Tuning a minibinder against a Tenacibaculum maritimum DUF6881 protein

The surface this binder covers on the DUF6881 domain-containing protein of Tenacibaculum maritimum has two parts. One is a helix that mixes hydrophobic and charged side chains, and the other is a neighbouring set of strands with a short loop. The structures and binding outcomes described here are all computed, not measured.

Target sequence: MNYYKAKWLTATKEDPFRMIFEIGSDRFETRKIEFFERGLYGYAYNELEFNGTGLGTVPVPPIKEINESPEFEVEEITKSEFEFLWTLLIKNNTPNATEEDNS

Starting binder, 80 residues: SKSIEEEIRELGRLVKRILKGGAPEGVSVPEVPPGEEVPEEARVAYKRALIDKVKKAFPEMNEDEAIALLSLIINAVLFN

Structure prediction before any mutation:
């Protein structure tokens, strides 16, 4: 798995201006968080979509090609950085919870 | 008494420490191999410590509001 952060430099107010994403060896997105203004965010993994965020349906191009565009800036991040952000924003465990609440 | 700006800067420093592999005060950091992520249990504890710190600084915030504030701080720290 490879992990990235991206700035969408030409984003409008309705667009996610920052993103983090995980891609597999086939370069398809597997997990994504999109950041909107005022602390709003969306996320996607597998077939789950939240706040309008969805996984891309085409492979992510080589990062060098993306960075040639004036529209985006993409940099690699560590798995550790991604996993912390995912835990903070998506994983809603309580301190004493097992894998399933009420089930 | 701290200003709102000072509280936000302290939260930002804490987030930055965690992203660089450190731990919040009072949270044990498991020893992990170089380049490996900390265990999920530790990340959940870091999340709790961050939320608790926000709610101490801003007692009227609920958990969802605290997470939203943390997302703004993370954005600022991660993306400069």
């Amino acid at each position: 798995m490879n992990y990235y952060k991206a700035k969408w430099l030409t984003a409008t107010k309705e667009d996610p201006f920052r993103m983090i994403f995980e891609i597999g060896s086939d370069r398809f997105e597997t997990r994504k968080i999109e950041f909107f203004e005022r602390g709003l965010y969306g996320y996607a993994y597998n077939e789950l979509e939240f706040n309008g965020t969805g996984l891309g349906t085409v492979p992510v191009p080589p990062i060098k090609e993306i960075n040639e565009s004036p529209e985006f800036e993409v940099e690699e991040i560590t798995k550790s950085e991604f996993e912390f952000l995912w835990t903070l924003l998506i994983k809603n465990n309580t301190p004493n919870a097992t894998e399933e609440d009420n089930s | 008494s701290k200003s709102i700006e000072e509280e936000i800067r302290e939260l930002g420093r804490l987030v930055k420490r965690i992203l660089k592999g450190g731990a919040p005060e009072g949270v044990s950091v498991p020893e992990v191999p170089p380049g490996e992520e900390v265990p999920e249990e530790a990340r959940v504890a870091y999340k709790r410590a961050l939320i608790d710190k926000v709610k101490k600084a801003f007692p009227e915030m609920n958990e969802d509001e605290a997470i939203a504030l943390l997302s703004l701080i993370i954005n600022a720290v991660l993306f400069n």

At the start, the binder's first two helices and the loop between them meet the target helix from Lys79 to Lys91. Its third helix also touches that helix and reaches across the target's strands. Each trial alters the working design, meaning the best one so far, and is compared with it.

Trial 1. What do E37D in the binder's loop and R43E in its second helix do? Result: The pair is expected to hurt badly, and no reliable binding position emerges. Binder Glu37 normally forms a salt bridge with target Lys79, while binder Arg43 lies against target Glu83 and Phe84 and hydrogen-bonds to Thr87. A shorter acid may miss the lysine, and a new acid may repel Glu83, but the two effects cannot be separated.

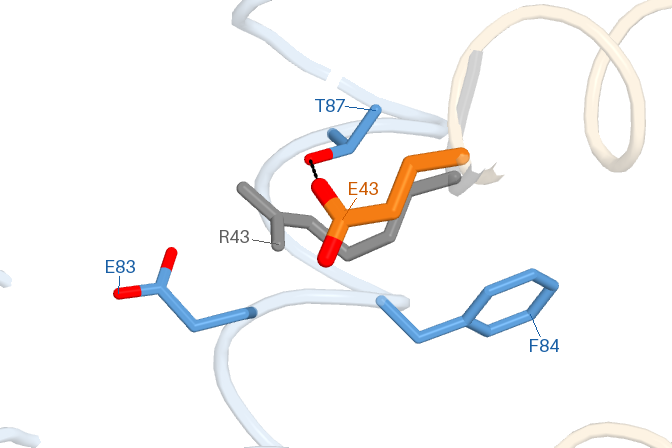
R43E beside target Glu83, Phe84 and Thr87, with the old side chain gray, the new one orange and target residues blue. Throughout, dashed lines are the polar contacts of just the one model drawn; only those that persist from model to model count as bonds in the text.

Trial 2. How does the binder take two tryptophans, E40W and S71W? Result: It becomes a far poorer predicted binder, with no dependable placement. The swaps remove binder Glu40, which pairs with target Lys91, and binder Ser71, which hydrogen-bonds to the backbone of target Gly39. A large ring may not fit where serine approaches the target's loop, though either swap could be responsible.

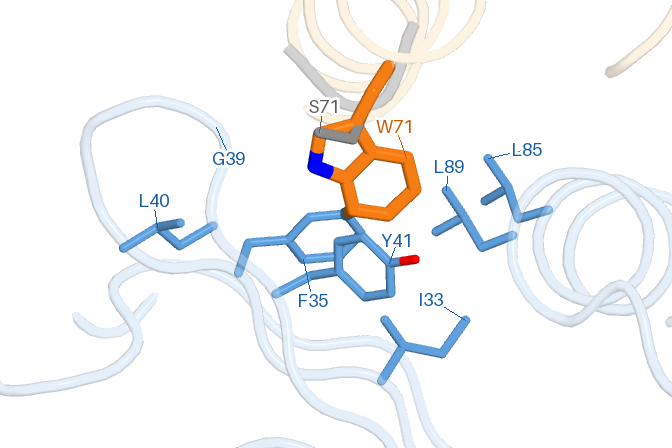
S71W among target Phe35, Gly39, Tyr41 and Leu85.

Trial 3. What about I18H in the first helix with L78Y in the third? Result: The combination is predicted to be about neutral and is not kept. Binder His18 rests on target Phe84, as isoleucine does. Binder Tyr78 keeps the backbone hydrogen bond to target Lys5 and also reaches Glu81 and Leu85, while target Lys91 changes salt-bridge partner from binder Glu40 to Asp64. Both rings seem tolerated, although a gain at one site could mask a loss at the other.

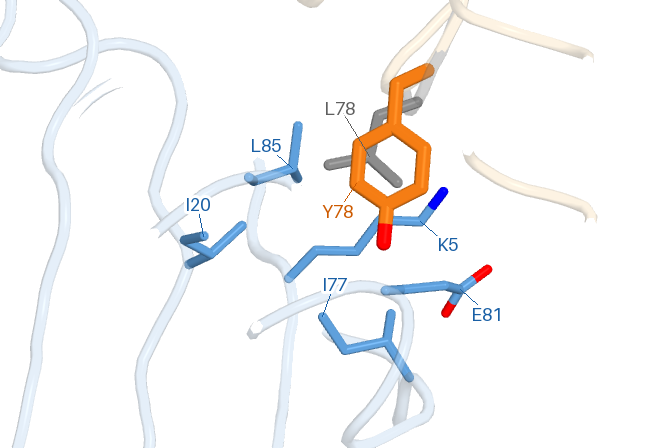
L78Y with target Lys5, Glu81 and Leu85.

Trial 4. What happens with K47F and D52E, both in the second helix? Result: This design underperforms severely in silico. Binder Lys47 donates hydrogen bonds to the backbone of target Thr87, Leu88 and Lys91. Phenylalanine touches target Phe84, Thr87 and Leu88 but cannot make those bonds, a plausible cause of the drop. Binder position 52 has no lasting target contact with either acid.

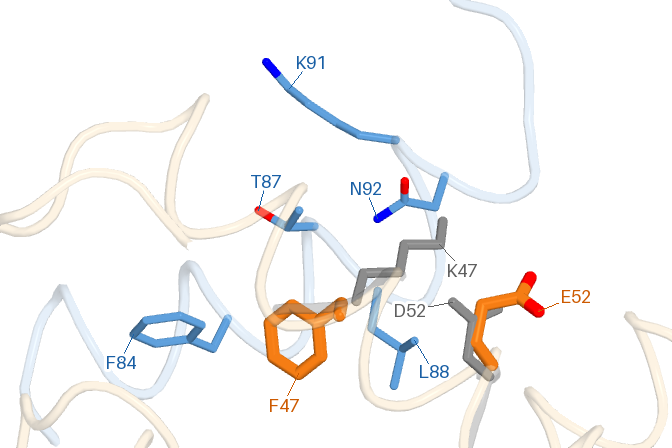
K47F and D52E, shown with target Phe84, Thr87, Leu88 and Lys91.

Trial 5. How does I18E fare? Result: It is predicted to be strongly deleterious, leaving the binder's placement uncertain. Binder Ile18 covers the aromatic ring of target Phe84. Histidine keeps that contact in trial 3, but a charged glutamate is probably too costly to pull out of water and press against a nonpolar ring.

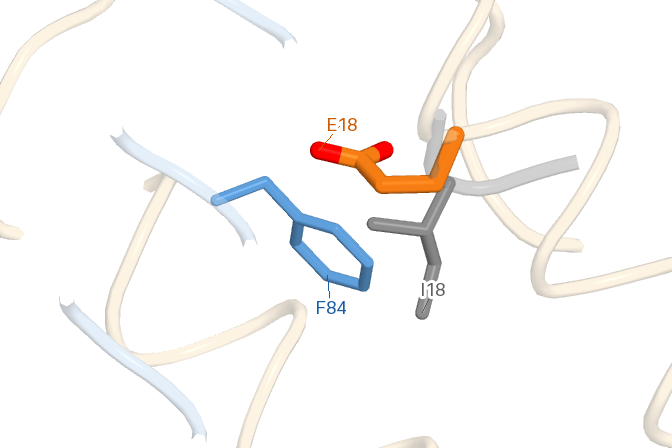
I18E next to target Phe84.

Trial 6. What is the effect of L78Q? Result: The swap is expected to hurt a great deal. Binder Gln78 still lies against target Lys5 and keeps its backbone hydrogen bond there, so the contacts do not explain the loss. Leucine and tyrosine both offer more nonpolar surface than glutamine, which may be what this spot prefers.

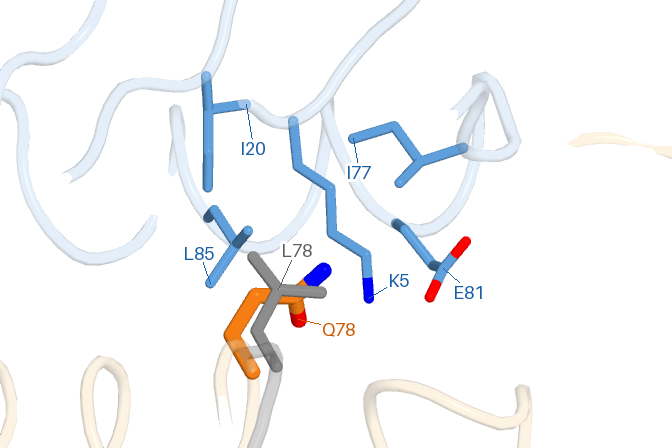
L78Q near target Lys5, Ile20, Ile77 and Leu85.

Trial 7. What does L19H do in the first helix? Result: It gives a much poorer predicted binder, for which no trustworthy complex is found. Binder Leu19 sits against target Glu81 and Phe84. A flat, polar histidine probably fills that space less well than a branched hydrocarbon.

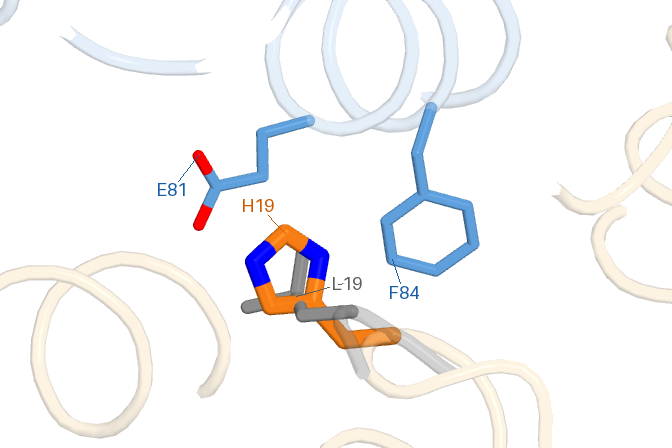
L19H beside target Glu81 and Phe84.

Trial 8. How do two charged residues, L19R and L78E, behave together? Result: They are predicted to be highly deleterious, and the binder has no well-defined position. In principle, binder Arg19 could pair with target Glu81, and binder Glu78 with target Lys5. As in trials 6 and 7, however, giving up leucine packing appears to cost more than a polar group can return.

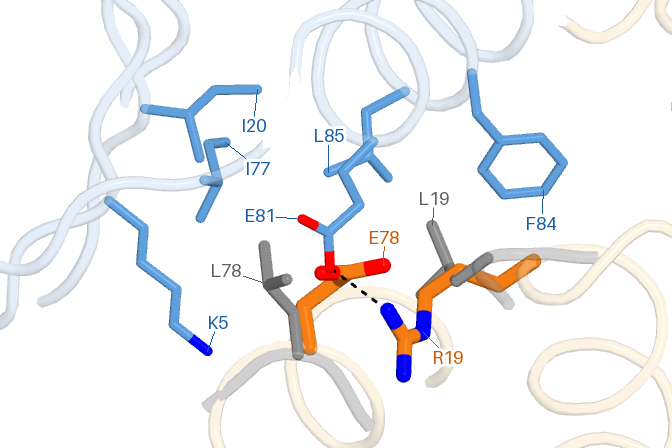
L78E and L19R with target Lys5, Glu81, Phe84 and Leu85.

Trial 9. What follows from K47Y? Result: The variant underperforms by a wide margin in silico and cannot be placed with confidence. Tyrosine can donate a hydrogen bond, but its rigid ring probably cannot reproduce the way the flexible, charged binder Lys47 reaches the target's backbone oxygens.

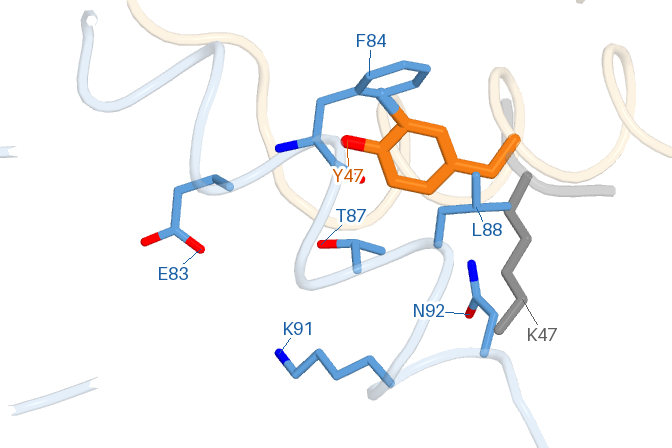
K47Y near target Thr87, Leu88 and Lys91.

Trial 10. And K47F on its own? Result: This is a far poorer predicted binder. Binder Phe47 touches target Leu88 and Asn92, but the lysine's hydrogen bonds are gone. K47F is thus enough for a large loss without D52E. The end of a helix exposes carbonyl oxygens, which likely suit a positive amine much better than a ring.

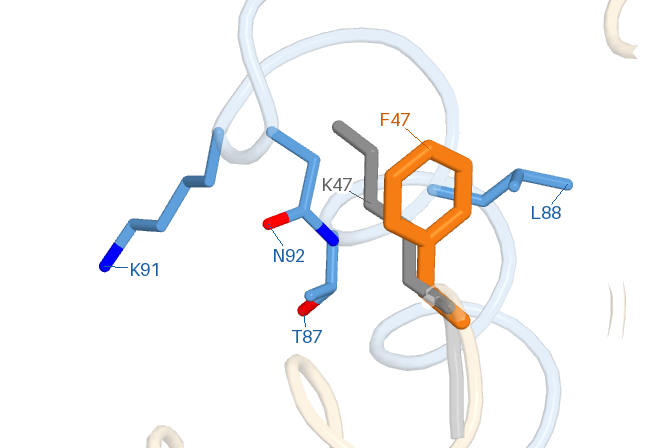
K47F with target Thr87, Leu88, Lys91 and Asn92.

Trial 11. What comes of pairing E37D with F79S? Result: Together they are expected to hurt severely, and no convincing binding arrangement remains. Binder Phe79 spreads over the target's strands at Lys5, Ala6, Lys7, Arg18 and Phe35, an area serine cannot cover. E37D may also weaken the salt bridge to target Lys79, so the blame cannot be assigned.

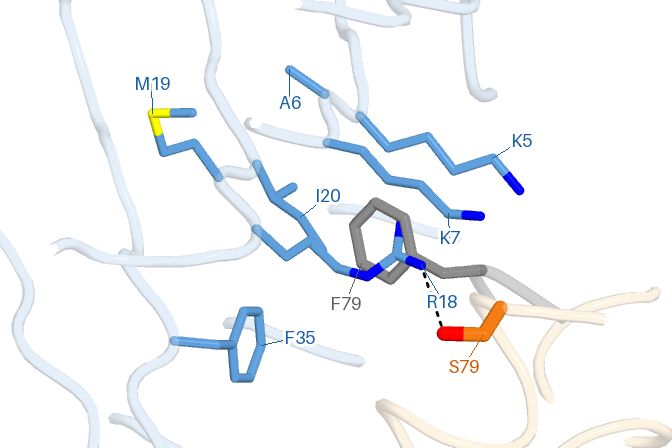
F79S over target Lys5, Ala6, Lys7, Arg18 and Phe35.

Trial 12. What does N75V do in the third helix? Result: It outperforms the working design in silico and is carried forward. Binder Asn75 touches target Phe17 and Arg18, whereas valine touches Phe17 and Phe35. A small hydrophobic side chain plausibly suits these aromatic rings better than an amide. Nearby, binder Ala68 and Ser71 gain contacts with target Gly39 and Tyr41, respectively.

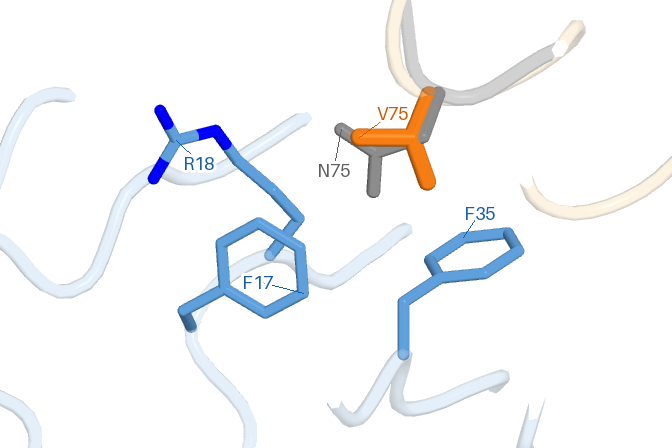
N75V beside target Phe17, Arg18 and Phe35.

Trial 13. How does the second helix respond to V54A? Result: The swap is predicted to be deleterious and is dropped. Neither residue makes steady contact with the target, yet binder Leu19 loses touch with target Phe84 and Leu85, and binder Leu50 with target Leu88. Other contacts appear, so the cause is unclear, but valine may help support the binder's own fold.

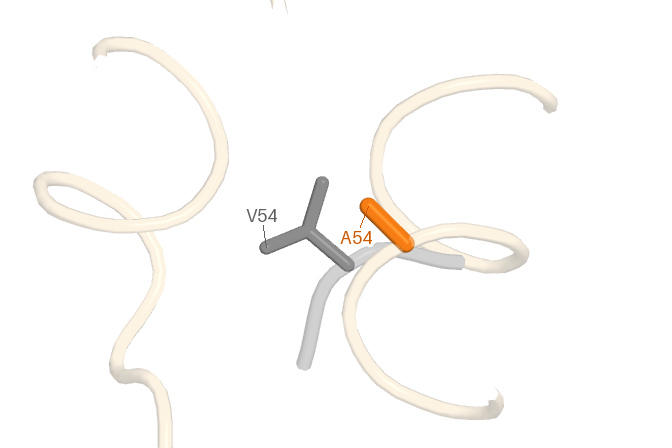
V54A, with no target residue close enough to draw.

Trial 14. What happens with F79N? Result: Predicted binding is much poorer. Binder Asn79 forms a hydrogen bond to target Arg18 but gives up the ring's packing across Lys5, Ala6, Lys7 and Arg18. Lysine and arginine have long hydrocarbon stems, so this patch may reward broad nonpolar cover despite its charge.

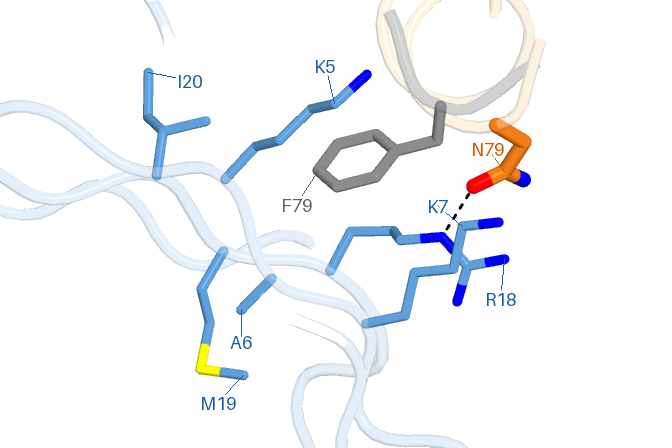
F79N with target Lys5, Ala6, Lys7 and Arg18.

Trial 15. What about K47Y combined with L72I? Result: The pair greatly underperforms in silico. Binder Ile72 keeps leucine's contacts with target Arg38 and Gly39. Binder Tyr47 still touches target Leu88 but lacks the hydrogen bonds to the backbone of Thr87 and Leu88. Given trial 9, K47Y is the likelier cause.

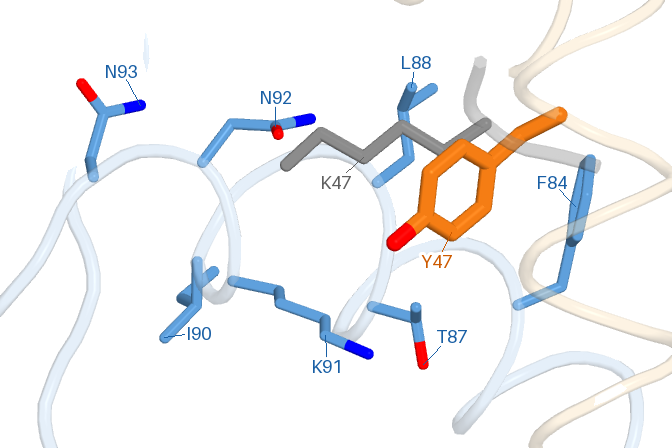
K47Y alongside target Thr87, Leu88, Ile90 and Lys91.

Trial 16. What does removing a charge with E65Q do? Result: It is predicted to be essentially neutral, and the working design stays as it is. Binder position 65, in the third helix, has no persistent target contact before or after, which fits a charge that matters little to the interface.

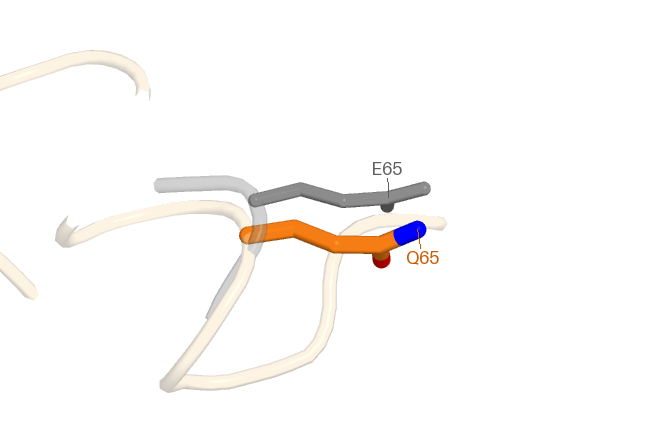
E65Q, with no target residue within drawing range.

Trial 17. How do S28D in the loop and I74V in the third helix fare? Result: The pair is expected to help, and both swaps join the working design. Binder position 28 makes no steady target contact. Binder Ile74 touches target Leu85, Leu88 and Leu89, while valine touches only Leu85, and binder Val75 now reaches target Arg18. The smaller side chain may let the helix settle differently, but neither swap is tested alone.

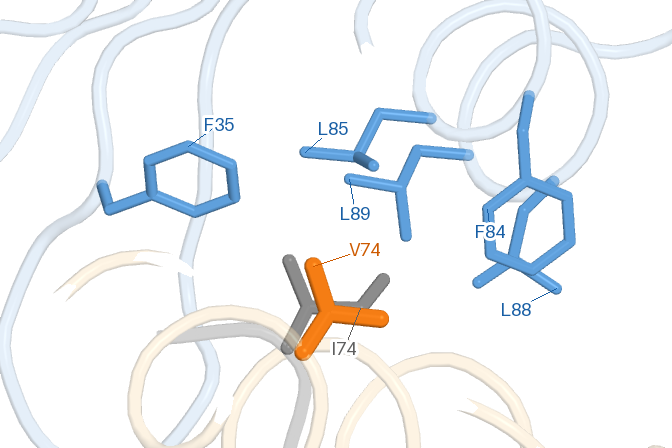
I74V among target Phe35, Leu85, Leu88 and Leu89.

Trial 18. What does V54A do in this updated design? Result: It again gives a poorer predicted binder, so valine stays. The only contact change is a new one between binder Lys47 and target Thr87, which does not explain the decline. The repeat is consistent with a role for Val54 within the binder.

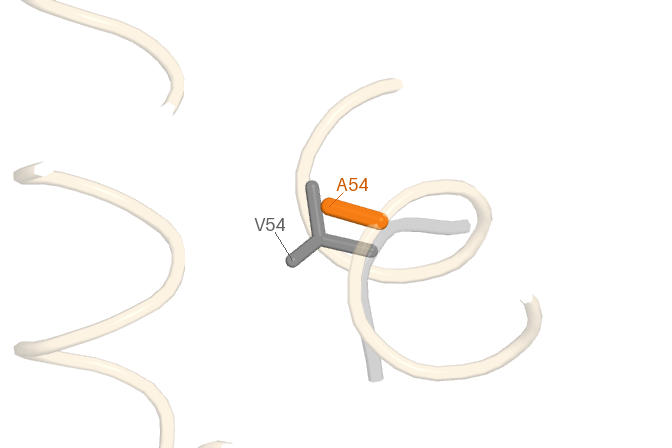
V54A in the updated binder, with no target residue near enough to show.

Trial 19. What is the effect of L14M in the first helix? Result: The swap is predicted to be beneficial and is kept. Neither leucine nor methionine makes lasting contact with the target, so the contacts offer no explanation. A change in the binder's internal packing is one possibility.

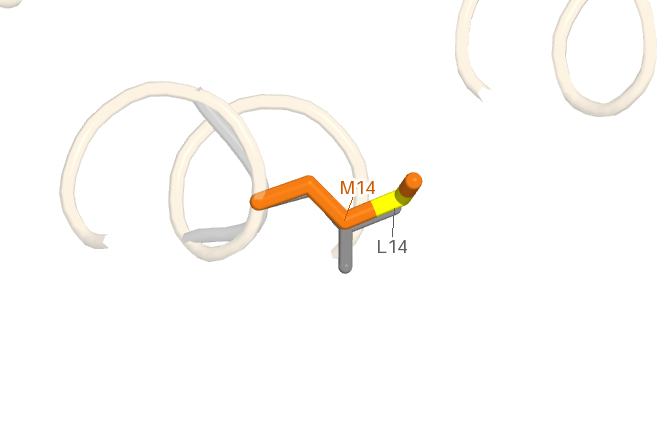
L14M, with no target residue close enough to appear.

The best design overall carries L14M, S28D, I74V and N75V. It is a far better predicted binder than the starting design, and its interface is modelled with confidence.

Final sequence: SKSIEEEIRELGRMVKRILKGGAPEGVDVPEVPPGEEVPEEARVAYKRALIDKVKKAFPEMNEDEAIALLSLIVVAVLFN

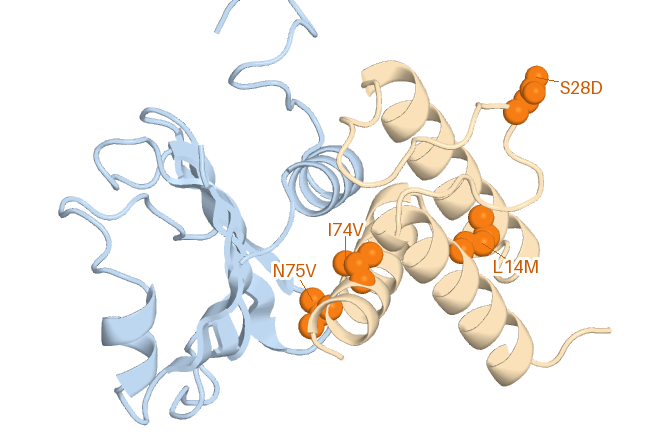
The final complex, with the target pale blue, the binder pale orange and the side chains that differ from the start as orange spheres.

So what does this target want from a binder? Along the target helix, the predictions favor hydrophobic binder residues, Ile18 and Leu19, against target Phe84, and a lysine at binder position 47 to hydrogen-bond with the backbone of target Thr87 and Leu88. Binder Glu37, Arg43 and Ser71 supply polar links to target Lys79, Thr87 and Gly39, respectively, although each is changed only alongside another swap.

Over the target's strands, the predictions favor nonpolar cover: binder Val75 against target Phe17 and Phe35, leucine or perhaps tyrosine at binder position 78, and the broad ring of binder Phe79. They also favor binder Val74 and Asp28 as a pair and, away from the interface, Val54 and Met14. They disfavor aromatic rings at binder position 47, glutamate at 18, histidine at 19, alanine at 54 and amides at 78 or 79, even when the replacement makes a new hydrogen bond.